The target is succinate dehydrogenase from Palleronia, possibly just one domain of it.

Target sequence: MIRAALILSLVAGCVPMSGEELTRSAARSVVTRSIATRYPDLPIEPVLDCVIDNATQSELIGLASDSVTGPTASTSATIAAIASRPATLACLTQSQAFALPT

Starting antibody Fv, numbered sequentially along each chain: VH: QVQLQESGAELMKPGASVKLSCKTSGYTFTDYFMEWLKQRPGHGLEWVGEIFPESGETKYNEKFKGRATFTADTSSNMAYMQLSSLTTEDSAIYYCARSLGFLFPRFDYWGQGTSVTVSS VL: DIVMTQSPSSLSVSAGEKVTLSCKSSQSLLSSRYSKYGLAWYQQKPGQAPKLLIYGASTRESGVPDRFTGSGSGTDFTLTISSVQAEDLAVYYCQNSNLLTVTFGAGTKLELK

Predicted starting complex, target first:
């Protein structure tokens, strides 16, 4: 009982991130770098959140791979494809990043 | 050396459909959006829309939705635009162009243009 | 719907003169600080396809001469040619892009006296 409970507790405490969380984190890194390099005046976090939240799983995997191998022209094109989607545009227009000052 | 080579001039009747082609070379076709643009004298340039060749994903200007169709053949590096239900207002030069920039596109390489004449 | 208004519609100048072309958008989806990223200028010589000159409102495309300068933000943008050359005979188009659409102005025709 005590040994089994201790083993389960240690295993649970040593399971940090899922493969999906790691993929999403790596994809965020590559998108952040791409935006910051090209549009230094843009507020990165709202754009980043909208892009990542509206990416397909396949696109997130591709972006995560680019964080390991280095960004390419394909990286920029994939971000542009996601950013052009109606759901992404709705996300961006609802964020304060694209609101006019009052 | 990037090249976009468009198909030859088309003479069409009202109500017909036309399919224009854009052959690309000198770059990785699947890494860039392909854009289509229309130019009539006195009306300047109009954006017709775009295709991402890798996924086949398309976006159309509202003015052309339902009449314009984009396709891409990644094995031959060819992009196509089909325009249906032609009228004399469709008489124009049509360009294919490569898109550069990912949030705010700009068109760095253009085809020579294809003249389409629609006459009754 | 965003309308891009270019002025003047045509302009006739002597070689060596400075010219300023105006491009105004009917509205901006972005704050004036970011609107510059969506603005580009193209040159179209007779019988040719358009050629990208300026993007991001003020960044020259590779190979574009220093005499071409772009500026502006918000809804008001300009293209300045500091000393017009004979080869600059063309129509100049501005383009606004946002994440929804791409729109062009009607163009400014530059003629040399």
């Amino acid at each position: 009982m005590i040994r089994a409970a201790l083993i389960l507790s240690l295993v649970a405490g040593c399971v940090p991130m899922s493969g999906e969380e790691l993929t999403r984190s790596a994809a965020r890194s590559v998108v952040t770098r791409s935006i910051a390099t090209r549009y230094p005046d843009l507020p990165i976090e709202p754009v980043l959140d909208c892009v990542i939240d509206n990416a397909t799983q396949s696109e997130l995997i591709g972006l995560a791979s680019d964080s390991v191998t280095g960004p390419t022209a394909s990286t920029s094109a994939t971000i542009a494809a996601i950013a052009s989607r109606p759901a992404t545009l709705a996300c961006l227009t609802q964020s304060q990043a694209f609101a006019l000052p009052t | 050396q990037v090249q976009l080579q468009e198909s030859g001039a088309e003479l069409m009747k009202p109500g017909a459909s036309v399919k224009l082609s854009c052959k690309t070379s000198g770059y990785t076709f699947t890494d860039y959006f392909m854009e289509w643009l229309k130019q009539r004298p006195g009306h300047g340039l109009e954006w017709v829309g775009e295709i991402f060749p890798e996924s086949g994903e398309t976006k159309y200007n509202e003015k052309f939705k339902g009449r314009a169709t984009f396709t891409a053949d990644t094995s031959s590096n060819m992009a196509y635009m089909q325009l249906s239900s032609l009228t004399t207002e469709d008489s124009a030069i049509y360009y294919c162009a490569r898109s550069l920039g990912f949030l705010f596109p700009r068109f760095d390489y253009w085809g020579q243009g294809t003249s389409v004449t629609v006459s009754s | 719907d965003i309308v891009m208004t270019q002025s003047p519609s045509s302009l006739s100048v002597s070689a060596g003169e400075k010219v300023t072309l105006s491009c105004k958008s009917s509205q901006s989806l972005l704050s004036s600080r970011y609107s510059k990223y969506g603005l580009a200028w193209y040159q179209q010589k007779p019988g040719q396809a358009p050629k990208l000159l300026i993007y991001g409102a003020s960044t020259r495309e590779s190979g574009v001469p220093d005499r071409f300068t772009g500026s502006g933000s918000g809804t008001d943008f300009t293209l300045t040619i500091s000393s017009v050359q004979a080869e600059d005979l063309a129509v100049y188009y501005c383009q606004n892009s946002n994440l929804l659409t791409v729109t062009f102005g009607a163009g400014t025709k530059l003629e040399l006296k």

All structures and binding effects described here are computed, and none has been measured.

What do heavy L100E, heavy G101D and light Y34W do together? In CDR-H3, L100 has no steady contact and G101 grazes target R38 and Y39; in CDR-L1, Y34 rests on target D41, L42 and P43. Predicted affinity rises, and all three changes are kept. E100 forms a salt bridge with target R38, D101 hydrogen-bonds to target Y39, and W34 covers target L42, V47 and A97. Acids near an arginine and a larger ring on a nonpolar patch plausibly outweigh a lost backbone hydrogen bond from heavy F104.

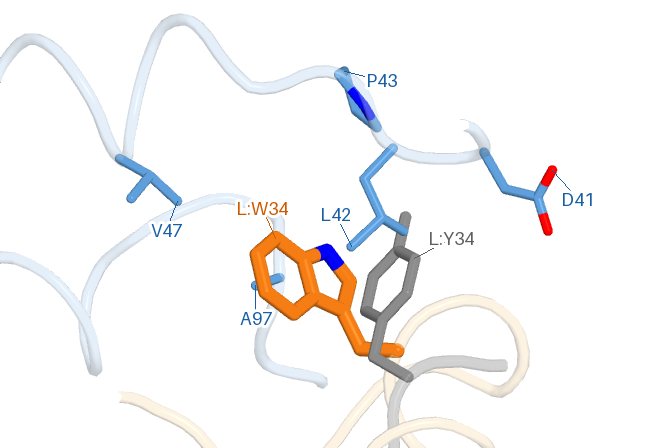
Light Y34W beside target D41, L42, P43, V47 and A97, with the old side chain gray, the new one orange and target residues blue. Each close-up shows one of several predicted models, with close polar atoms joined by dashes; the text counts only contacts that most of the models share.

How does heavy F102T fare? This CDR-H3 phenylalanine lies against I79, A80 and A83 on a target helix. The change is predicted to be very harmful, leaving no reliable binding pose. Threonine is probably too small and polar to cover that hydrophobic surface.

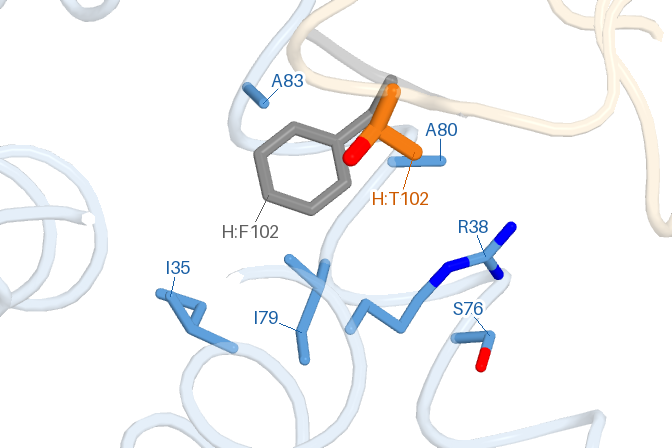
Heavy F102T with target I35, R38, S76, I79, A80 and A83.

What follows from light R33N? The CDR-L1 arginine hydrogen-bonds to the backbone of target D41. The change is expected to enhance affinity and is carried forward. N33 has no steady contact, and some packing elsewhere disappears, so the contacts do not explain the gain.

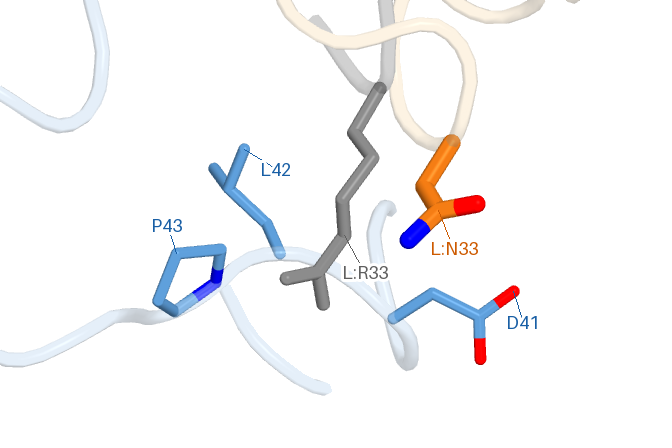
Light R33N with target D41, L42 and P43.

What about heavy E57I, heavy E100N and light W34Y? E57, in CDR-H2, lies against target S84 and P86, E100 now only brushes target R38 and S76, and W34 covers target L42, P43 and A97. The set is predicted to be harmless but no better, and is not kept. The pose shifts: I57 meets target A77 and A81, N100 grazes target R38, and Y34 sits on target D41, L42 and P43. The changes may each matter little, or may offset one another.

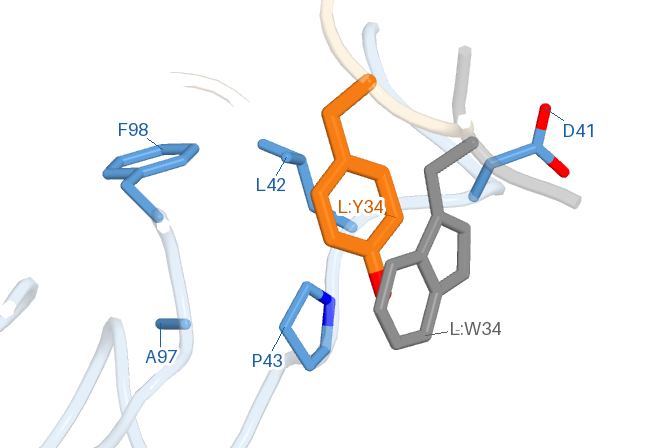
Light W34Y with target D41, L42, P43, A97 and F98.

What happens with light Q27L and L30Y? Both are in CDR-L1, where Q27 has no steady contact and L30 leans on target F98. The modelled interface deteriorates severely, and no dependable pose emerges. Tyrosine may be too bulky or polar beside target F98, though Q27L could also contribute.

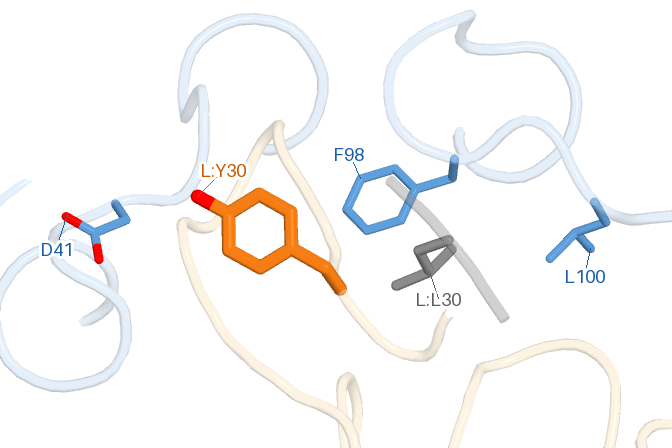
Light L30Y, laid onto the earlier pose, with target D41, F98 and L100.

How do heavy E57V, light W34L and light Y37I compare with the best design so far? E57 contacts target S84 and P86, W34 contacts target L42, P43 and A97, and Y37, also in CDR-L1, rests on target Y39 and hydrogen-bonds to the target D41 backbone. Predicted affinity falls steeply, with no trustworthy pose. Removing both aromatic rings may leave too little cover for this target loop, but no single change can be blamed.

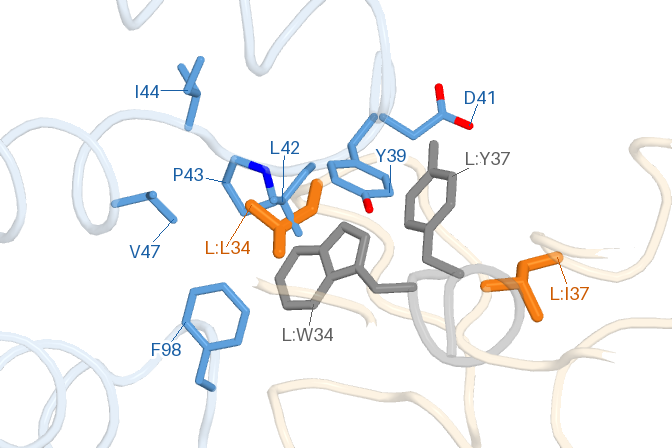
Light W34L and Y37I, laid onto the earlier pose, with target Y39, D41, L42, P43, I44, V47 and F98.

Where do heavy E57Y and D101L lead? E57 touches target S84 and P86, while D101 now makes a salt bridge with target R38 and both hydrogen-bonds to and lies against target Y39. The pair is predicted to diminish binding greatly. In a shifted pose, Y57 touches target S84 and L101 only skims target R38 and Y39. Leucine offers neither charge nor a side-chain hydrogen bond, a likely cost, although Y57 may share responsibility.

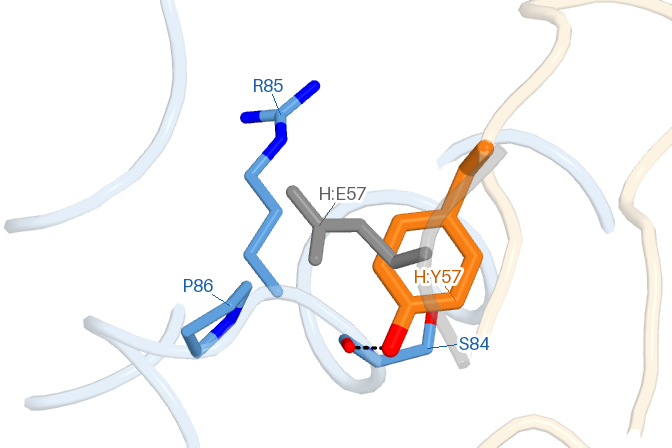
Heavy E57Y with target S84, R85 and P86.

What is the effect of heavy D101S, light L29E and light Y37N? D101 engages target R38 and Y39, L29 in CDR-L1 grazes target A99, L100 and P101, and Y37 holds target Y39 and the D41 backbone. This variant is expected to reduce affinity sharply. S101 keeps the hydrogen bond to target Y39 but loses the salt bridge, E29 has no steady contact, and N37 retains only its packing on target Y39. The acid at heavy 101 again looks valuable, though its loss is not tested alone.

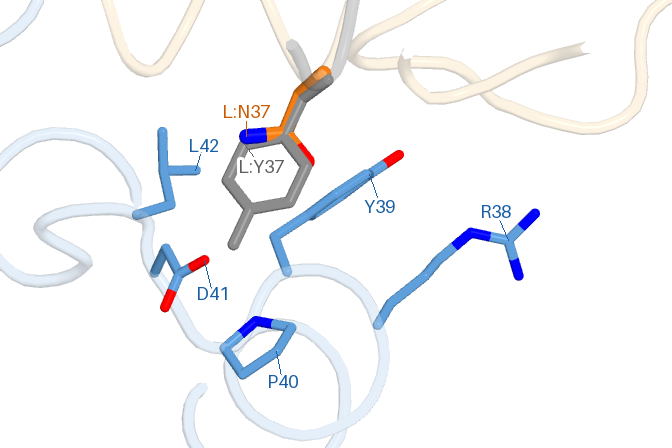
Light Y37N with target R38, Y39, P40, D41 and L42.

What comes of heavy E57I with light L29P? E57 sits by target S84 and P86, and L29 makes glancing contact with target A99, L100 and P101. The modelled interface improves, and this becomes the best design so far. The pose shifts, placing I57 on target A77 and bringing heavy D31 and F52 onto target A73, while P29 brushes target F98 and A99. Isoleucine suits the alanine-rich helix and proline may stiffen CDR-L1. Since E57I earlier belonged to a neutral variant, its benefit may depend on the accompanying changes.

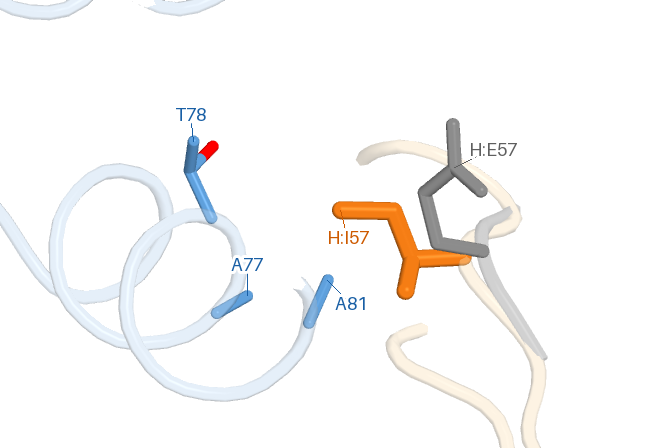
Heavy E57I, with the old binder laid onto the new pose, beside target A77, T78 and A81.

How does the design respond to light L30Y, W34F and Y37G? L30 contacts target F98, W34 now contacts target L42 and F98, and Y37 lies on target Y39 and D41, bonding to the latter's backbone. The combination is predicted to be very harmful. Y30 only skims target A97, F98 and A99, F34 settles on target Y39, D41, L42 and P43, and G37 has no steady contact. Contacts gained elsewhere apparently cannot make up for the packing lost at light 30 and 37.

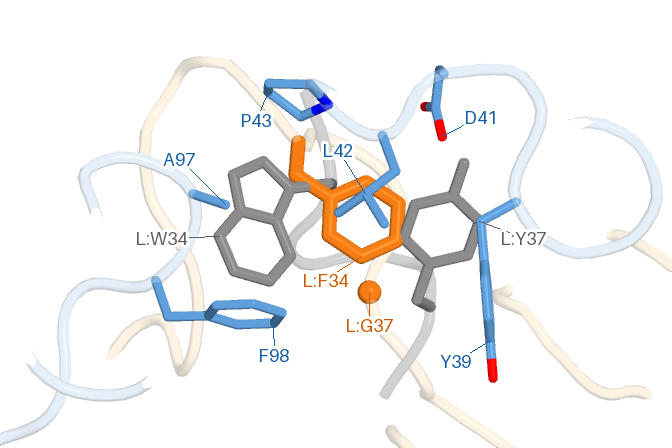
Light W34F and Y37G, with the old binder laid onto the new pose, beside target Y39, D41, L42, P43, A97 and F98.

What do light P29L, W34L and Y37I bring? P29 brushes target F98 and A99, W34 covers target L42 and F98, and Y37 engages target Y39 and D41. Predicted affinity falls a long way. L29 reaches target T93, but L34 touches only target P43, and I37 scarcely meets target Y39 and L42. Shrinking both rings probably leaves this loop poorly covered, and undoing the proline may add to the cost.

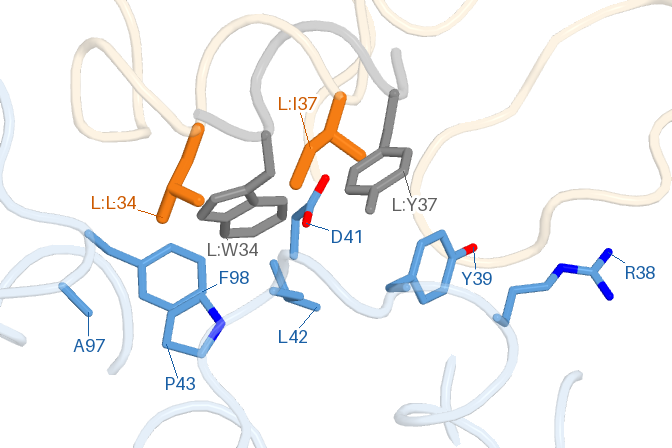
Light W34L and Y37I with target R38, Y39, D41, L42, P43, A97 and F98.

What does heavy F104L do alone? This CDR-H3 ring lies against target Y39. The change is predicted to diminish binding. L104 still touches target Y39, but heavy F102 loses its packing on target Y39 and A80, and heavy L103 loses its backbone hydrogen bond to target Y39. The ring seems to help position its neighbours in the loop.

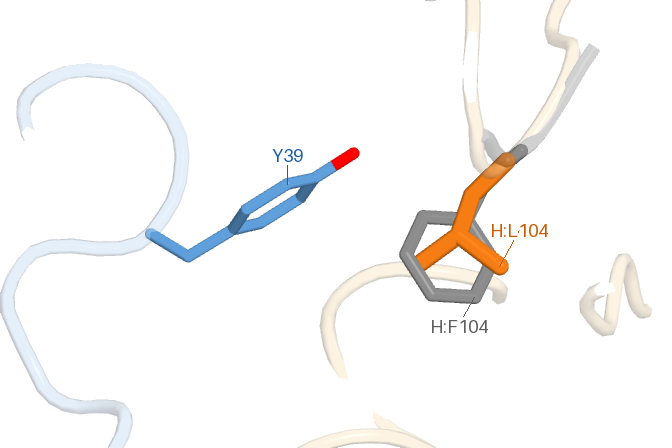
Heavy F104L with target Y39.

And light L99F? This CDR-L3 leucine contacts target A83 and L89. Predicted affinity stays about level, and the change is not kept. F99 preserves those contacts and adds target L92, suggesting that this patch accepts a larger hydrophobic side chain without rewarding it.

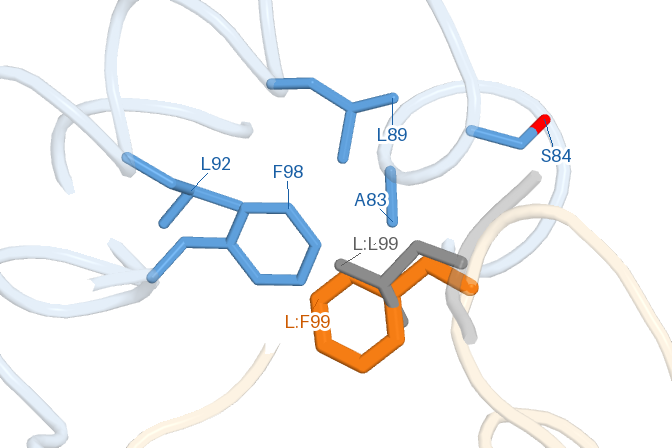
Light L99F with target A83, S84, L89, L92 and F98.

What results from heavy E54D, light Y37I and light L100Q? E54 in CDR-H2 grazes target S74, Y37 engages target Y39 and D41, and L100 in CDR-L3 rests on target S84 and L89. The trio is predicted to boost binding and is carried forward. D54 still grazes target S74, I37 keeps only target Y39, and Q100 retains target L89 while hydrogen-bonding to the target S84 backbone. That new bond is a plausible source of the gain. Y37I is tolerated here with W34 present, so its earlier poor showings may reflect its pairing with W34L.

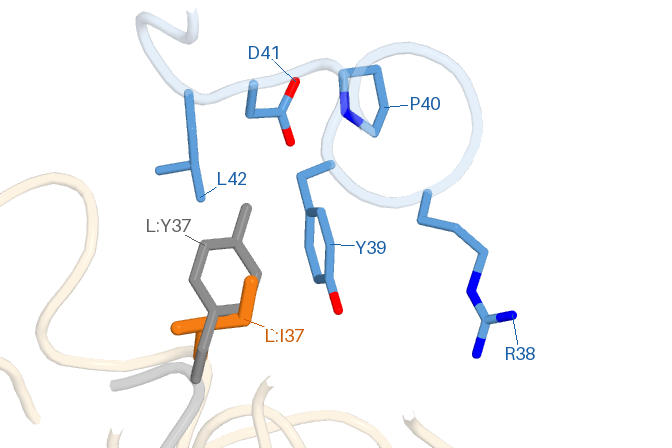
Light Y37I with target R38, Y39, P40, D41 and L42.

How do heavy F33D, heavy D101M and light L30Y play out? F33 in CDR-H1 covers target A77 and A80, D101 bonds to target R38 and Y39, and L30 leans on target F98. The variant is expected to reduce affinity drastically, and yields no credible pose. It puts a charge against nonpolar alanines, removes the salt bridge and enlarges light 30, any of which could be costly.

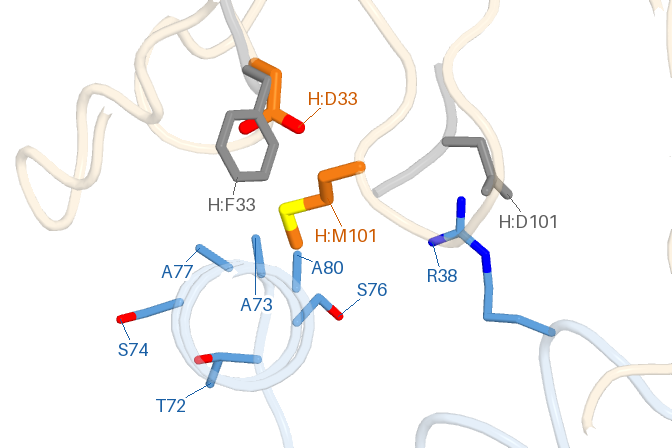
Heavy D101M and F33D, laid onto the earlier pose, with target R38, T72, A73, S74, S76, A77 and A80.

What happens with heavy F52L? The CDR-H2 ring spans target A73, S74 and A77. The modelled interface deteriorates greatly. L52 contacts target A77 and A81 instead, heavy L103 leaves target A80, and light Q100 loses its bond to the target S84 backbone. A broad, flat ring appears necessary here to seat the binder along the helix.

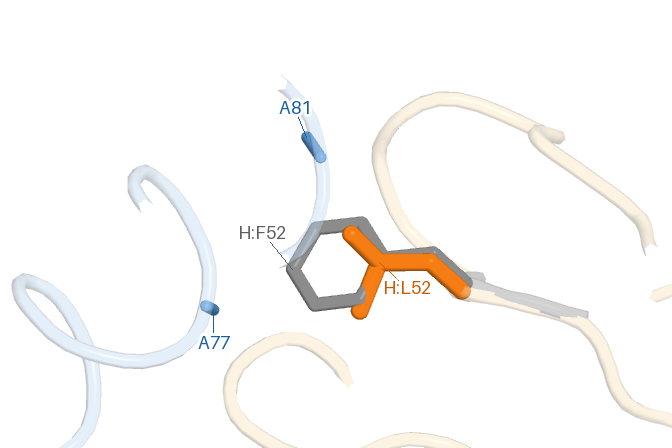
Heavy F52L, with the old binder laid onto the new pose, beside target A77 and A81.

The best design overall carries heavy E54D, E57I, L100E and G101D with light L29P, R33N, Y34W, Y37I and L100Q. It is predicted to bind far better than the start, with a confidently modelled interface.

Final sequence: VH: QVQLQESGAELMKPGASVKLSCKTSGYTFTDYFMEWLKQRPGHGLEWVGEIFPDSGITKYNEKFKGRATFTADTSSNMAYMQLSSLTTEDSAIYYCARSEDFLFPRFDYWGQGTSVTVSS VL: DIVMTQSPSSLSVSAGEKVTLSCKSSQSPLSSNWSKIGLAWYQQKPGQAPKLLIYGASTRESGVPDRFTGSGSGTDFTLTISSVQAEDLAVYYCQNSNLQTVTFGAGTKLELK

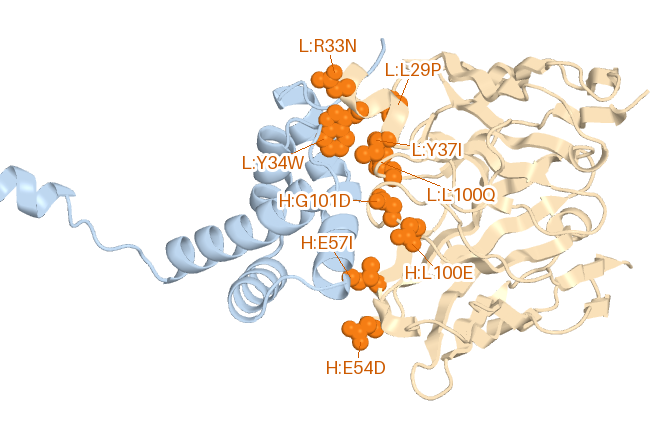
The whole final complex, with the target pale blue, the binder pale orange and side chains that differ from the start as orange spheres.

The predictions favor hydrophobic cover for the target helix from A73 to A83 and for target Y39. Phenylalanines at heavy 52, 102 and 104 have the clearest support, since each replacement alone is predicted to be harmful. Heavy F33 and I57 add nonpolar contact with the helix's alanines.

Evidence from combined changes favors aspartate at heavy 101 for target R38 and Y39, a large aromatic at light 34 for target L42 and P43, and leucine at light 30 for target F98. Near target L89, light 99 accepts leucine or phenylalanine, and glutamine at light 100 can reach the target S84 backbone. Side-chain hydrogen bonds from light 33 and 37 to target D41 appear dispensable.

The predictions argue against smaller residues in place of the key heavy-chain rings and, less directly, against removing the charge at heavy 101, placing tyrosine at light 30, or giving up the aromatic rings at light 34 and 37 together.